# Tuning a nanobody against a helix-turn-helix protein

The target is a helix-turn-helix protein from Burkholderiales, possibly one domain of a longer chain. Its sequence is: MDEQRKATLVKAVGRAIAARRAEAGLSQEAVAEALGISREAVSRMETGAAVPSVVRLAELAEIFECELEALIAEASNRKLDQAQRIAEMLDGLTLEKREILMGVIRQVVSGFSKD

The binder is a nanobody, which starts as: DVQLVESGGGLVQAGGSLRLSCAASGFTFSDYAMYWGRQAPGKGREWVSGITTFRGVAAYASSVKGRFTISRDNAKNTLYLQMNNLKPEDTALYYCVKPAKRRPGGVKRALKNGYWGQGTQVTVSS

Predicted starting complex, target first:
């Protein structure tokens, strides 16, 4: 997994952490106190600037009173949303233009995967 | 059977204090996050505060933060709400709420699917 894909996934996990914290009615300060860390460390996890460990995610799930998978599920749903938006962009193109665009997308994706 | 019995309500002047209690039975109290909800006259039910099982982490609605303190005593199966600096807009029927499951996934789900007591009336006069 390249560094850009890793950063995208960590940001998605961070958004899930922020969402579940808000649904639990908790401030970043309350979470920080419960974990014995700084509010800034909580903020970094939520923005994707820090990568939480599996143990940290389990602790967050306990604090938020949610299932662990709720902290990772948003990443998978985001890929499906992106795929749907790409499909909508292709809608209304001629078959020839769609094939050209698909070829360009394939080349770009292949290039990112080899880096 | 889940039973939640609230007490400690009453009439109090603005700026005053009350302490609510909720005696819980029929379930393992220490296994569940617990919540306070309220319903003002002519309004819908509203979340007030919650307290987790893990390290007793407290959460509050913005309208009560800094004035209300939730706590629990697992040995007595009792939930508390200390209400300070009461305002007329705090007038409501206050309910103790137990979520249906141990991991409800947020305060809205916990209240929607939870067990509510009979409530205790808090009236704040100006």
């Amino acid at each position: 997994m390249d560094e850009q894909r890793k950063a995208t996934l960590v940001k998605a996990v961070g958004r899930a952490i922020a969402a579940r914290r808000a649904e639990a009615g908790l401030s970043q300060e309350a979470v920080a106190e419960a974990l014995g860390i700084s509010r800034e460390a909580v903020s970094r996890m939520e923005t994707g600037a820090a990568v939480p460990s599996v143990v940290r995610l389990a602790e967050l799930a306990e604090i938020f009173e949610c299932e662990l998978e709720a902290l990772i599920a948003e990443a998978s749903n985001r890929k499906l949303d992106q795929a749907q938006r790409i499909a909508e962009m292709l809608d209304g193109l001629t078959l020839e233009k769609r094939e050209i665009l698909m070829g360009v997308i394939r080349q770009v994706v292949s290039g990112f995967s080899k880096d | 059977d889940v039973q939640l019995v609230e007490s400690g309500g009453g009439l109090v002047q603005a700026g005053g204090s009350l302490r609510l209690s909720c005696a819980a039975s029929g379930f393992t109290f220490s296994d569940y996050a617990m919540y306070w909800g309220r319903q003002a006259p002519g309004k819908g039910r509203e979340w007030v505060s919650g307290i987790t099982t893990f390290r007793g982490v407290a959460a509050y609605a913005s309208s009560v933060k800094g004035r209300f303190t939730i706590s629990r005593d697992n040995a007595k199966n009792t939930l508390y709400l200390q209400m300070n600096n009461l305002k007329p807009e705090d007038t409501a029927l206050y309910y103790c709420v137990k979520p249906a499951k141990r991991r409800p996934g947020g305060v809205k789900r916990a209240l929607k699917n939870g067990y509510w007591g009979q409530g205790t009336q808090v009236t704040v006069s100006s």

The site comprises the target's helical residues E23, A24, A34, L35 and A61 to I63, and its loop residues G25, L26 and E65 to E67. Numbering runs sequentially along each chain, without an antibody scheme. Every swap is in the binder, and each design is compared with the baseline, the best so far. No structure or outcome here has been tested in the lab; all are model predictions.

## 1. R55F/V107N

Will the target be bound less tightly after R55F/V107N? Yes, far less tightly, the model predicts. In the baseline, CDR2's R55 hydrogen-bonds to the backbone of target A34, while CDR3's V107 makes a backbone hydrogen bond with target E23 and rests on A24. The variant has no reliable pose, so neither swap can be singled out.

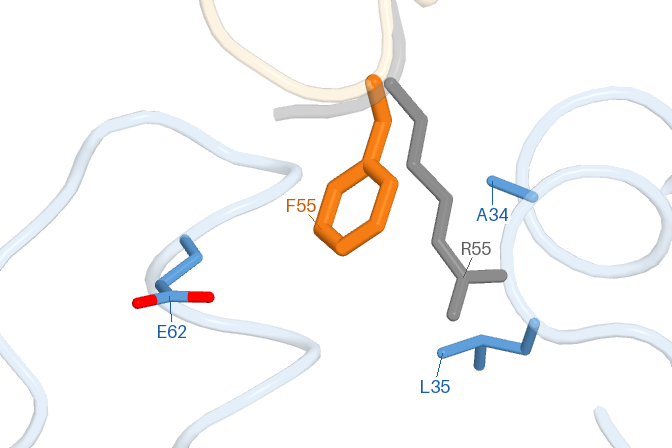
R55F near target A34, L35 and E62, with the old side chain gray, the new one orange and target residues blue. In every panel, a dashed line is a polar contact in that particular model; the discussion ignores those that don't recur across predictions.

## 2. R103N/G105S/G106R

Does R103N/G105S/G106R gain or lose affinity? It loses a great deal of predicted affinity. These CDR3 swaps leave no dependable pose. R103 lies along target E65 to E67 and hydrogen-bonds to the backbones of A61 and C66, a reach that asparagine probably lacks. Both glycines also gain side chains, G105 where its backbone bonds to target E65 and G106 where it grazes E23.

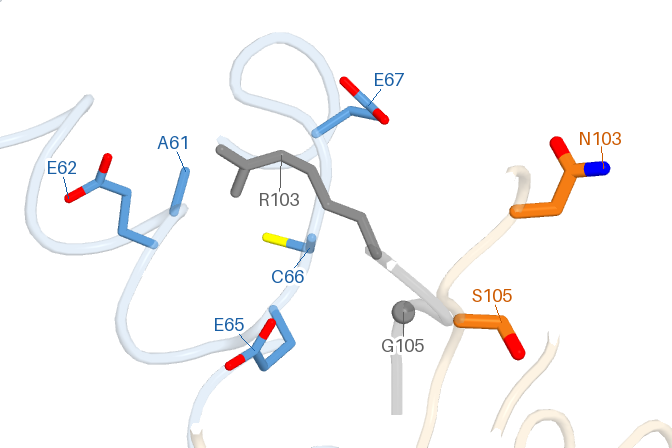
R103N and G105S near target A61, E62 and E65 to E67.

## 3. P104W/R109E

Would you keep P104W/R109E or drop it? Drop it; predicted binding suffers badly. P104 sits against target E65 and R109 brushes E23, but the variant cannot be placed with confidence. Tryptophan may crowd the loop, or the new glutamate may be repelled by this acidic surface.

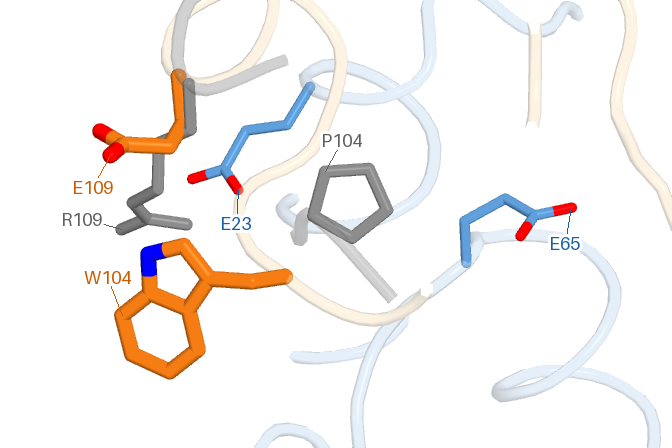
P104W and R109E with target E23 and E65.

## 4. P104T/V107P/K112E

Is P104T/V107P/K112E good or bad for binding? Neither, by prediction, and the baseline stays. T104 only skims target E65. P107 still rests on target A24 but loses the bond to E23, as expected of a residue with no backbone NH. Position 112 makes no steady contact before or after. Binder R103 trades its bond to target A61 for a salt bridge with E67, perhaps offsetting the losses.

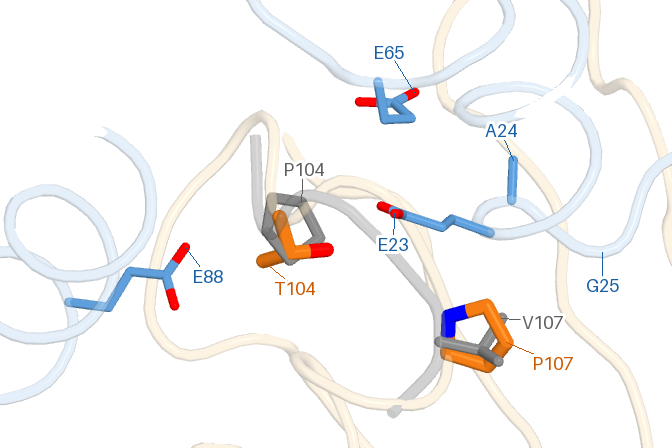
V107P and P104T near target E23, A24, G25 and E65.

## 5. T52K/F54K/R109K

What happens to binding with T52K/F54K/R109K? It likely falls sharply, and no convincing pose emerges. In CDR2, T52 touches target E65 and F54 covers E62 and I63; R109 is peripheral. Lysines might seem to suit the glutamates, but losing the ring over hydrophobic I63 could cost more than charge repays.

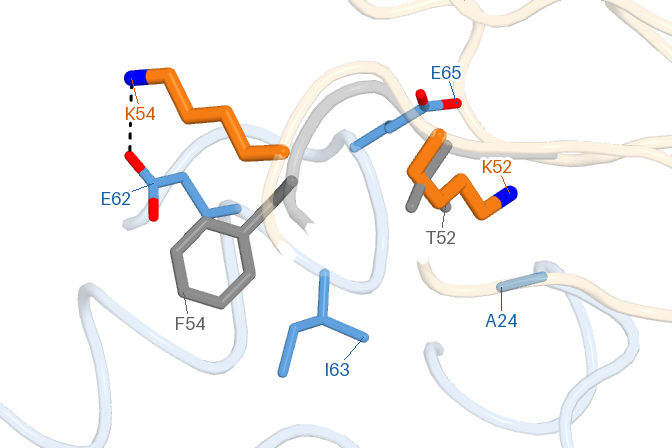
T52K and F54K with target A24, E62, I63 and E65.

## 6. R55G/K101L/P104T

Should you worry that R55G/K101L/P104T might wreck binding? Yes, it is predicted to be far worse, with no trustworthy pose. R55 gives up the side chain that reaches target A34, while K101 has no steady contact to lose. P104T, beside target E65, was tolerated in design 4. Glycine and the loss of a proline could loosen both loops, though that is conjecture.

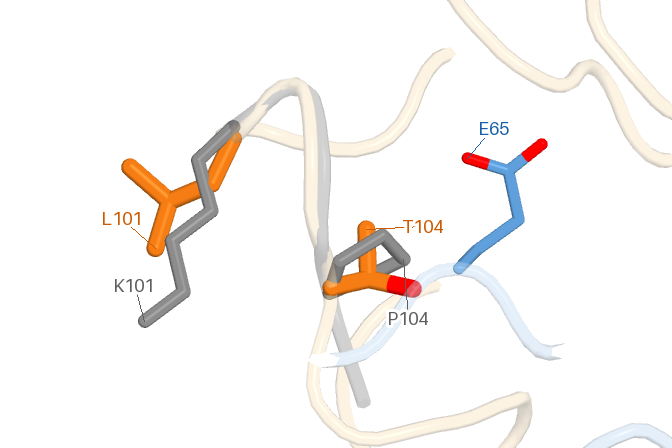
P104T and K101L with target E65.

## 7. A59L/G106L

Will A59L/G106L hold the target less tightly? Yes, much less tightly in the model, which cannot settle on a pose. CDR2's small A59 fits against target G25 and L26, and G106 lies just beside E23. Either spot may lack room for leucine.

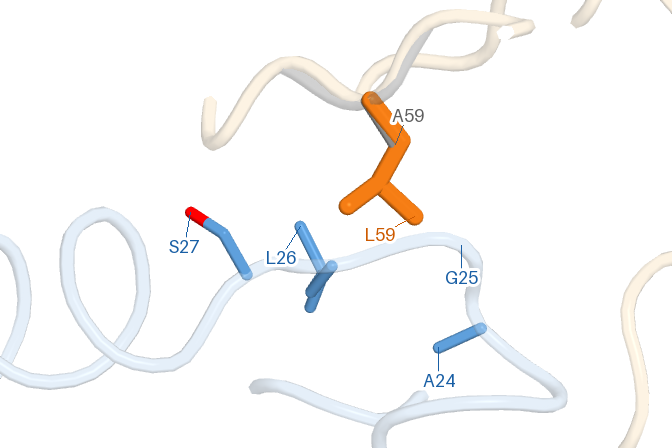
A59L beside target A24, G25, L26 and S27.

## 8. T52Y/K101V

Does T52Y/K101V gain or lose affinity? It gains a great deal of predicted affinity and becomes the baseline. Where T52 touches only target E65, Y52 also spans A24 and L26 and hydrogen-bonds to the backbone of A24. Tyrosine suits such a patch, offering a ring for nonpolar surface and a hydroxyl for exposed backbone. It is the likelier cause, although V101, with no steady target contact, could help indirectly. Binder P104 eases away from target E65.

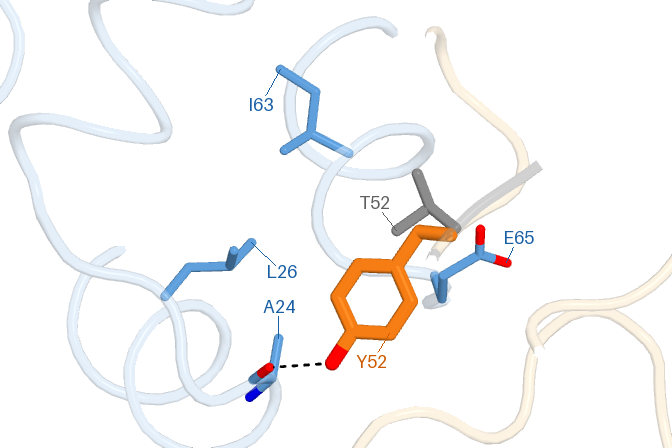
T52Y with target A24, L26, I63 and E65.

## 9. F54Y/R55P/A100S

Would you keep F54Y/R55P/A100S or drop it? Keep it; predicted binding improves, and this is the new baseline. Y54 still covers target E62 and I63 and now reaches A34. P55 gives up arginine's hydrogen bond to A34, so that bond is dispensable here; proline may instead steady CDR2. Position 100 has no lasting contact as alanine or serine. The three swaps share the credit.

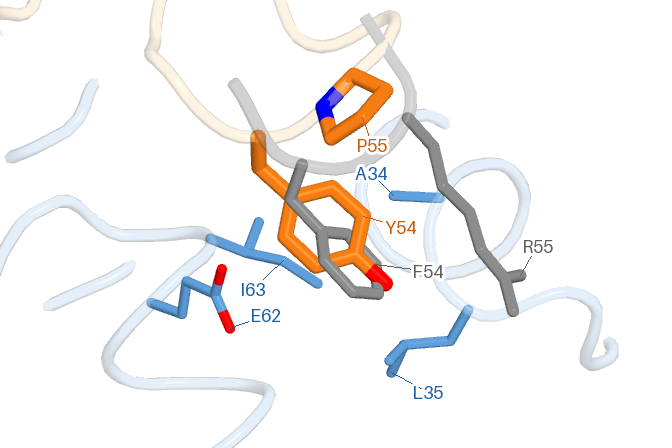
F54Y and R55P with target A34, L35, E62 and I63.

## 10. G105Y/G106N

Is G105Y/G106N good or bad for binding? Very bad, the model predicts, and the pose becomes uncertain. G105 pairs its backbone with that of target E65, and G106 skirts E23. Glycine permits close approaches and unusual backbone angles, which larger residues may deny this turn.

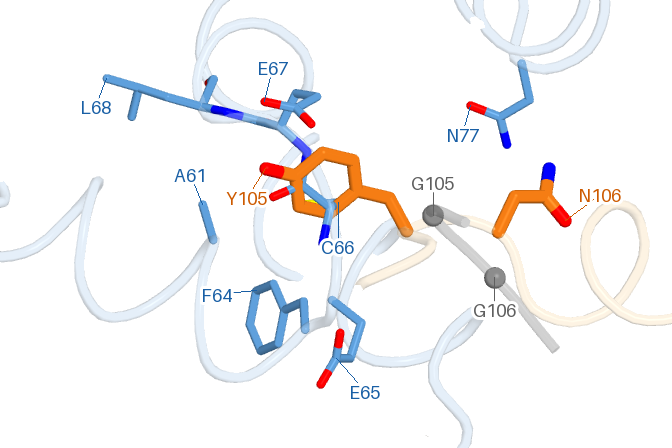
G105Y and G106N near target A61, F64 to L68 and N77.

## 11. R102K/G105K/R109S

What happens to binding with R102K/G105K/R109S? It likely drops steeply. K105 loses the backbone bond to target E65, which looks like the main damage: position 102 still just brushes E65, and 109 remains without steady contact. Binder A33 also leaves target E65, and R103 leaves E62 while gaining a salt bridge to E67.

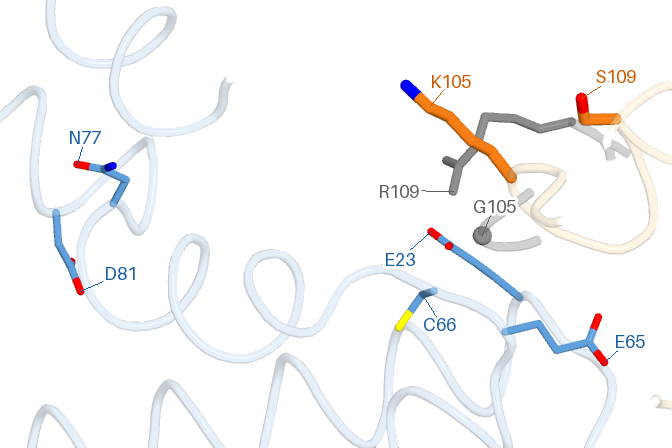
G105K and R109S near target E23, E65, C66, N77 and D81.

## 12. Y54F/P104N/V107F

Is there reason to fear Y54F/P104N/V107F? Yes, binding is predicted to worsen greatly. F54 loses touch with target A34, and binder R103 slips off E62 and E65. Yet N104 adds a backbone bond to target E65, F107 keeps its bond to E23 while spreading over E23 to G25, T53 presses on E65, and R103 bridges to E67. The contacts alone do not explain so large a drop.

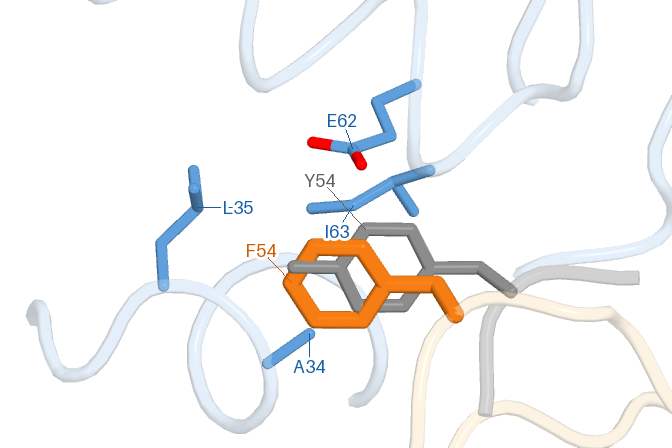
Y54F with target A34, L35, E62 and I63.

## 13. Y52W/V101F/R109H

Will the target be held less tightly after Y52W/V101F/R109H? Yes, the predicted hold is far weaker, with no credible pose. Tryptophan is bulkier than Y52 and lacks its hydroxyl, so it may fit poorly against target A24 and L26. Neither V101 nor R109 steadily touches the target, but replacing them could reshape CDR3.

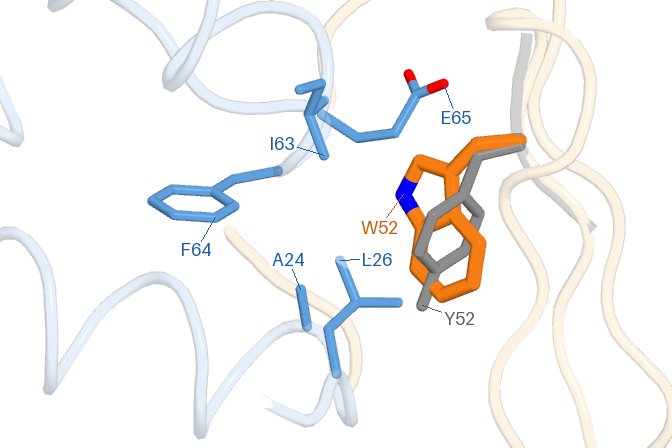
Y52W near target A24, L26 and I63 to E65.

## 14. Y52T/V101G/V107P

Does Y52T/V101G/V107P gain or lose affinity? It loses heavily in the prediction and has no reliable pose. Returning to threonine removes the ring that spans target A24 and L26, proline cannot donate V107's backbone bond to E23, and glycine may slacken CDR3. Design 4 tolerates T52 and P107 together, so the surrounding swaps seem to matter.

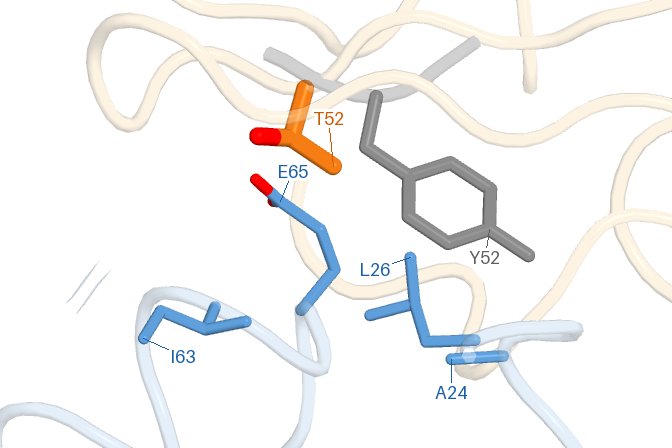
Y52T with target A24, L26, I63 and E65.

## 15. V57T/S100R/P104F

Would you keep V57T/S100R/P104F or drop it? Drop it; modelled binding suffers severely and the pose is unresolved. CDR2's V57 nestles against target L26 and I63, where threonine's hydroxyl may be unwelcome. S100, with no steady contact, and P104, which skims target E65, both gain bulk that could distort CDR3.

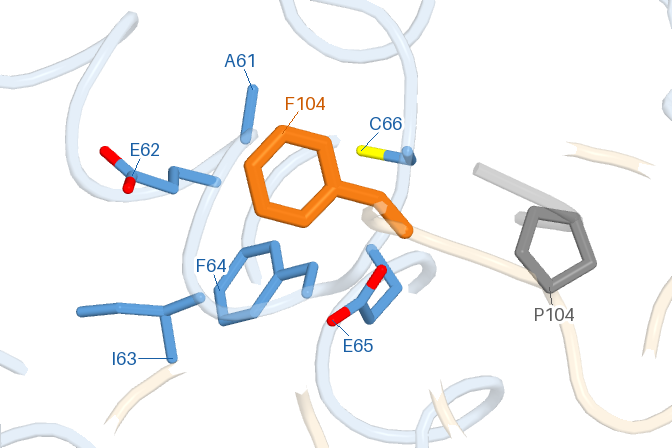
P104F near target A61 to C66.

## 16. Y52I/V101G

Is Y52I/V101G good or bad for binding? Bad by a wide predicted margin. I52 touches target I63 and E65 but loses A24, its hydrogen bond included, and L26, suggesting that hydrophobicity cannot replace tyrosine's reach. G101 makes no steady contact but may contribute. As in design 11, binder A33 leaves target E65, and R103 exchanges E62 for a salt bridge with E67.

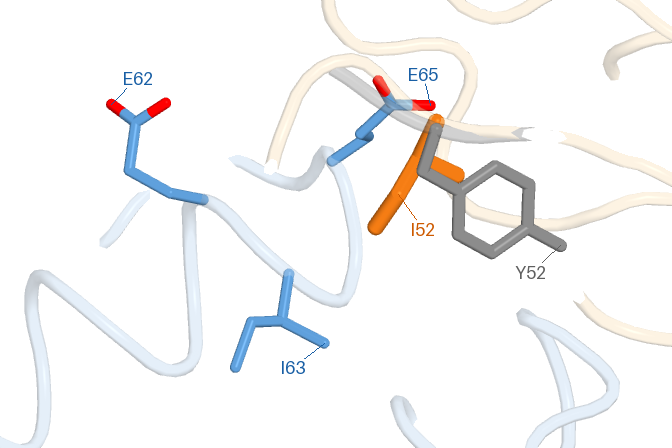
Y52I with target E62, I63 and E65.

## 17. A58F/R109K

What happens to binding with A58F/R109K? It likely stays put, and so does the baseline. CDR2 position 58 only grazes target L26 as either residue, and 109 has no steady contact as either. Both probably lie outside the working interface.

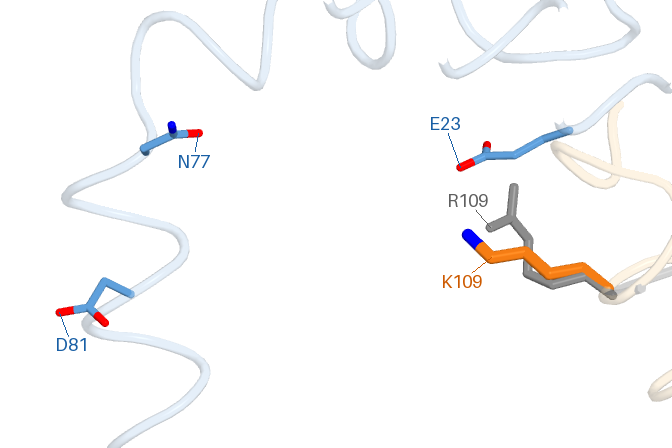
R109K with target E23, N77 and D81.

## What this target wants

The best overall is design 9, which carries T52Y/F54Y/R55P/A100S/K101V. It is predicted to bind far better than the start, with a confidently modelled interface. Its sequence is: DVQLVESGGGLVQAGGSLRLSCAASGFTFSDYAMYWGRQAPGKGREWVSGIYTYPGVAAYASSVKGRFTISRDNAKNTLYLQMNNLKPEDTALYYCVKPSVRRPGGVKRALKNGYWGQGTQVTVSS

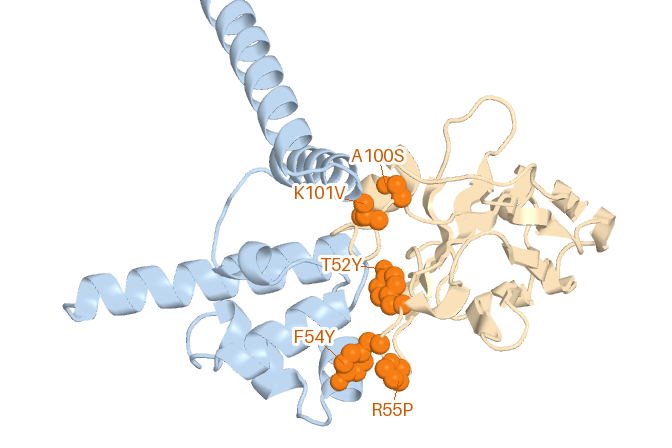
The final complex, with the target pale blue, the binder pale orange and side chains that differ from the start as orange spheres.

The predictions favor two tyrosines in CDR2: Y52 across target A24, L26 and E65, bonding to the backbone of A24, and Y54 over A34, E62 and I63. Around them, they favor compact nonpolar V57 and A59 against target L26, with framework W47 on G25. Target E65 is the hub, also meeting binder A33 and hydrogen-bonding with T53.

In CDR3, they favor the long R103 along target E62 and E65 to E67, glycines at 105 and 106, and V107 on target A24. Backbone bonds join G105 to target E65 and V107 to E23. Positions 58, 109 and 112 show some tolerance.

Since every design combines swaps, the warnings are inferences. Avoid replacing either glycine, adding bulk at 59 or 104, or giving up either tyrosine. Charge matching alone looks unrewarding despite the acidic site, as the R103 salt bridge to target E67 never accompanies a predicted improvement.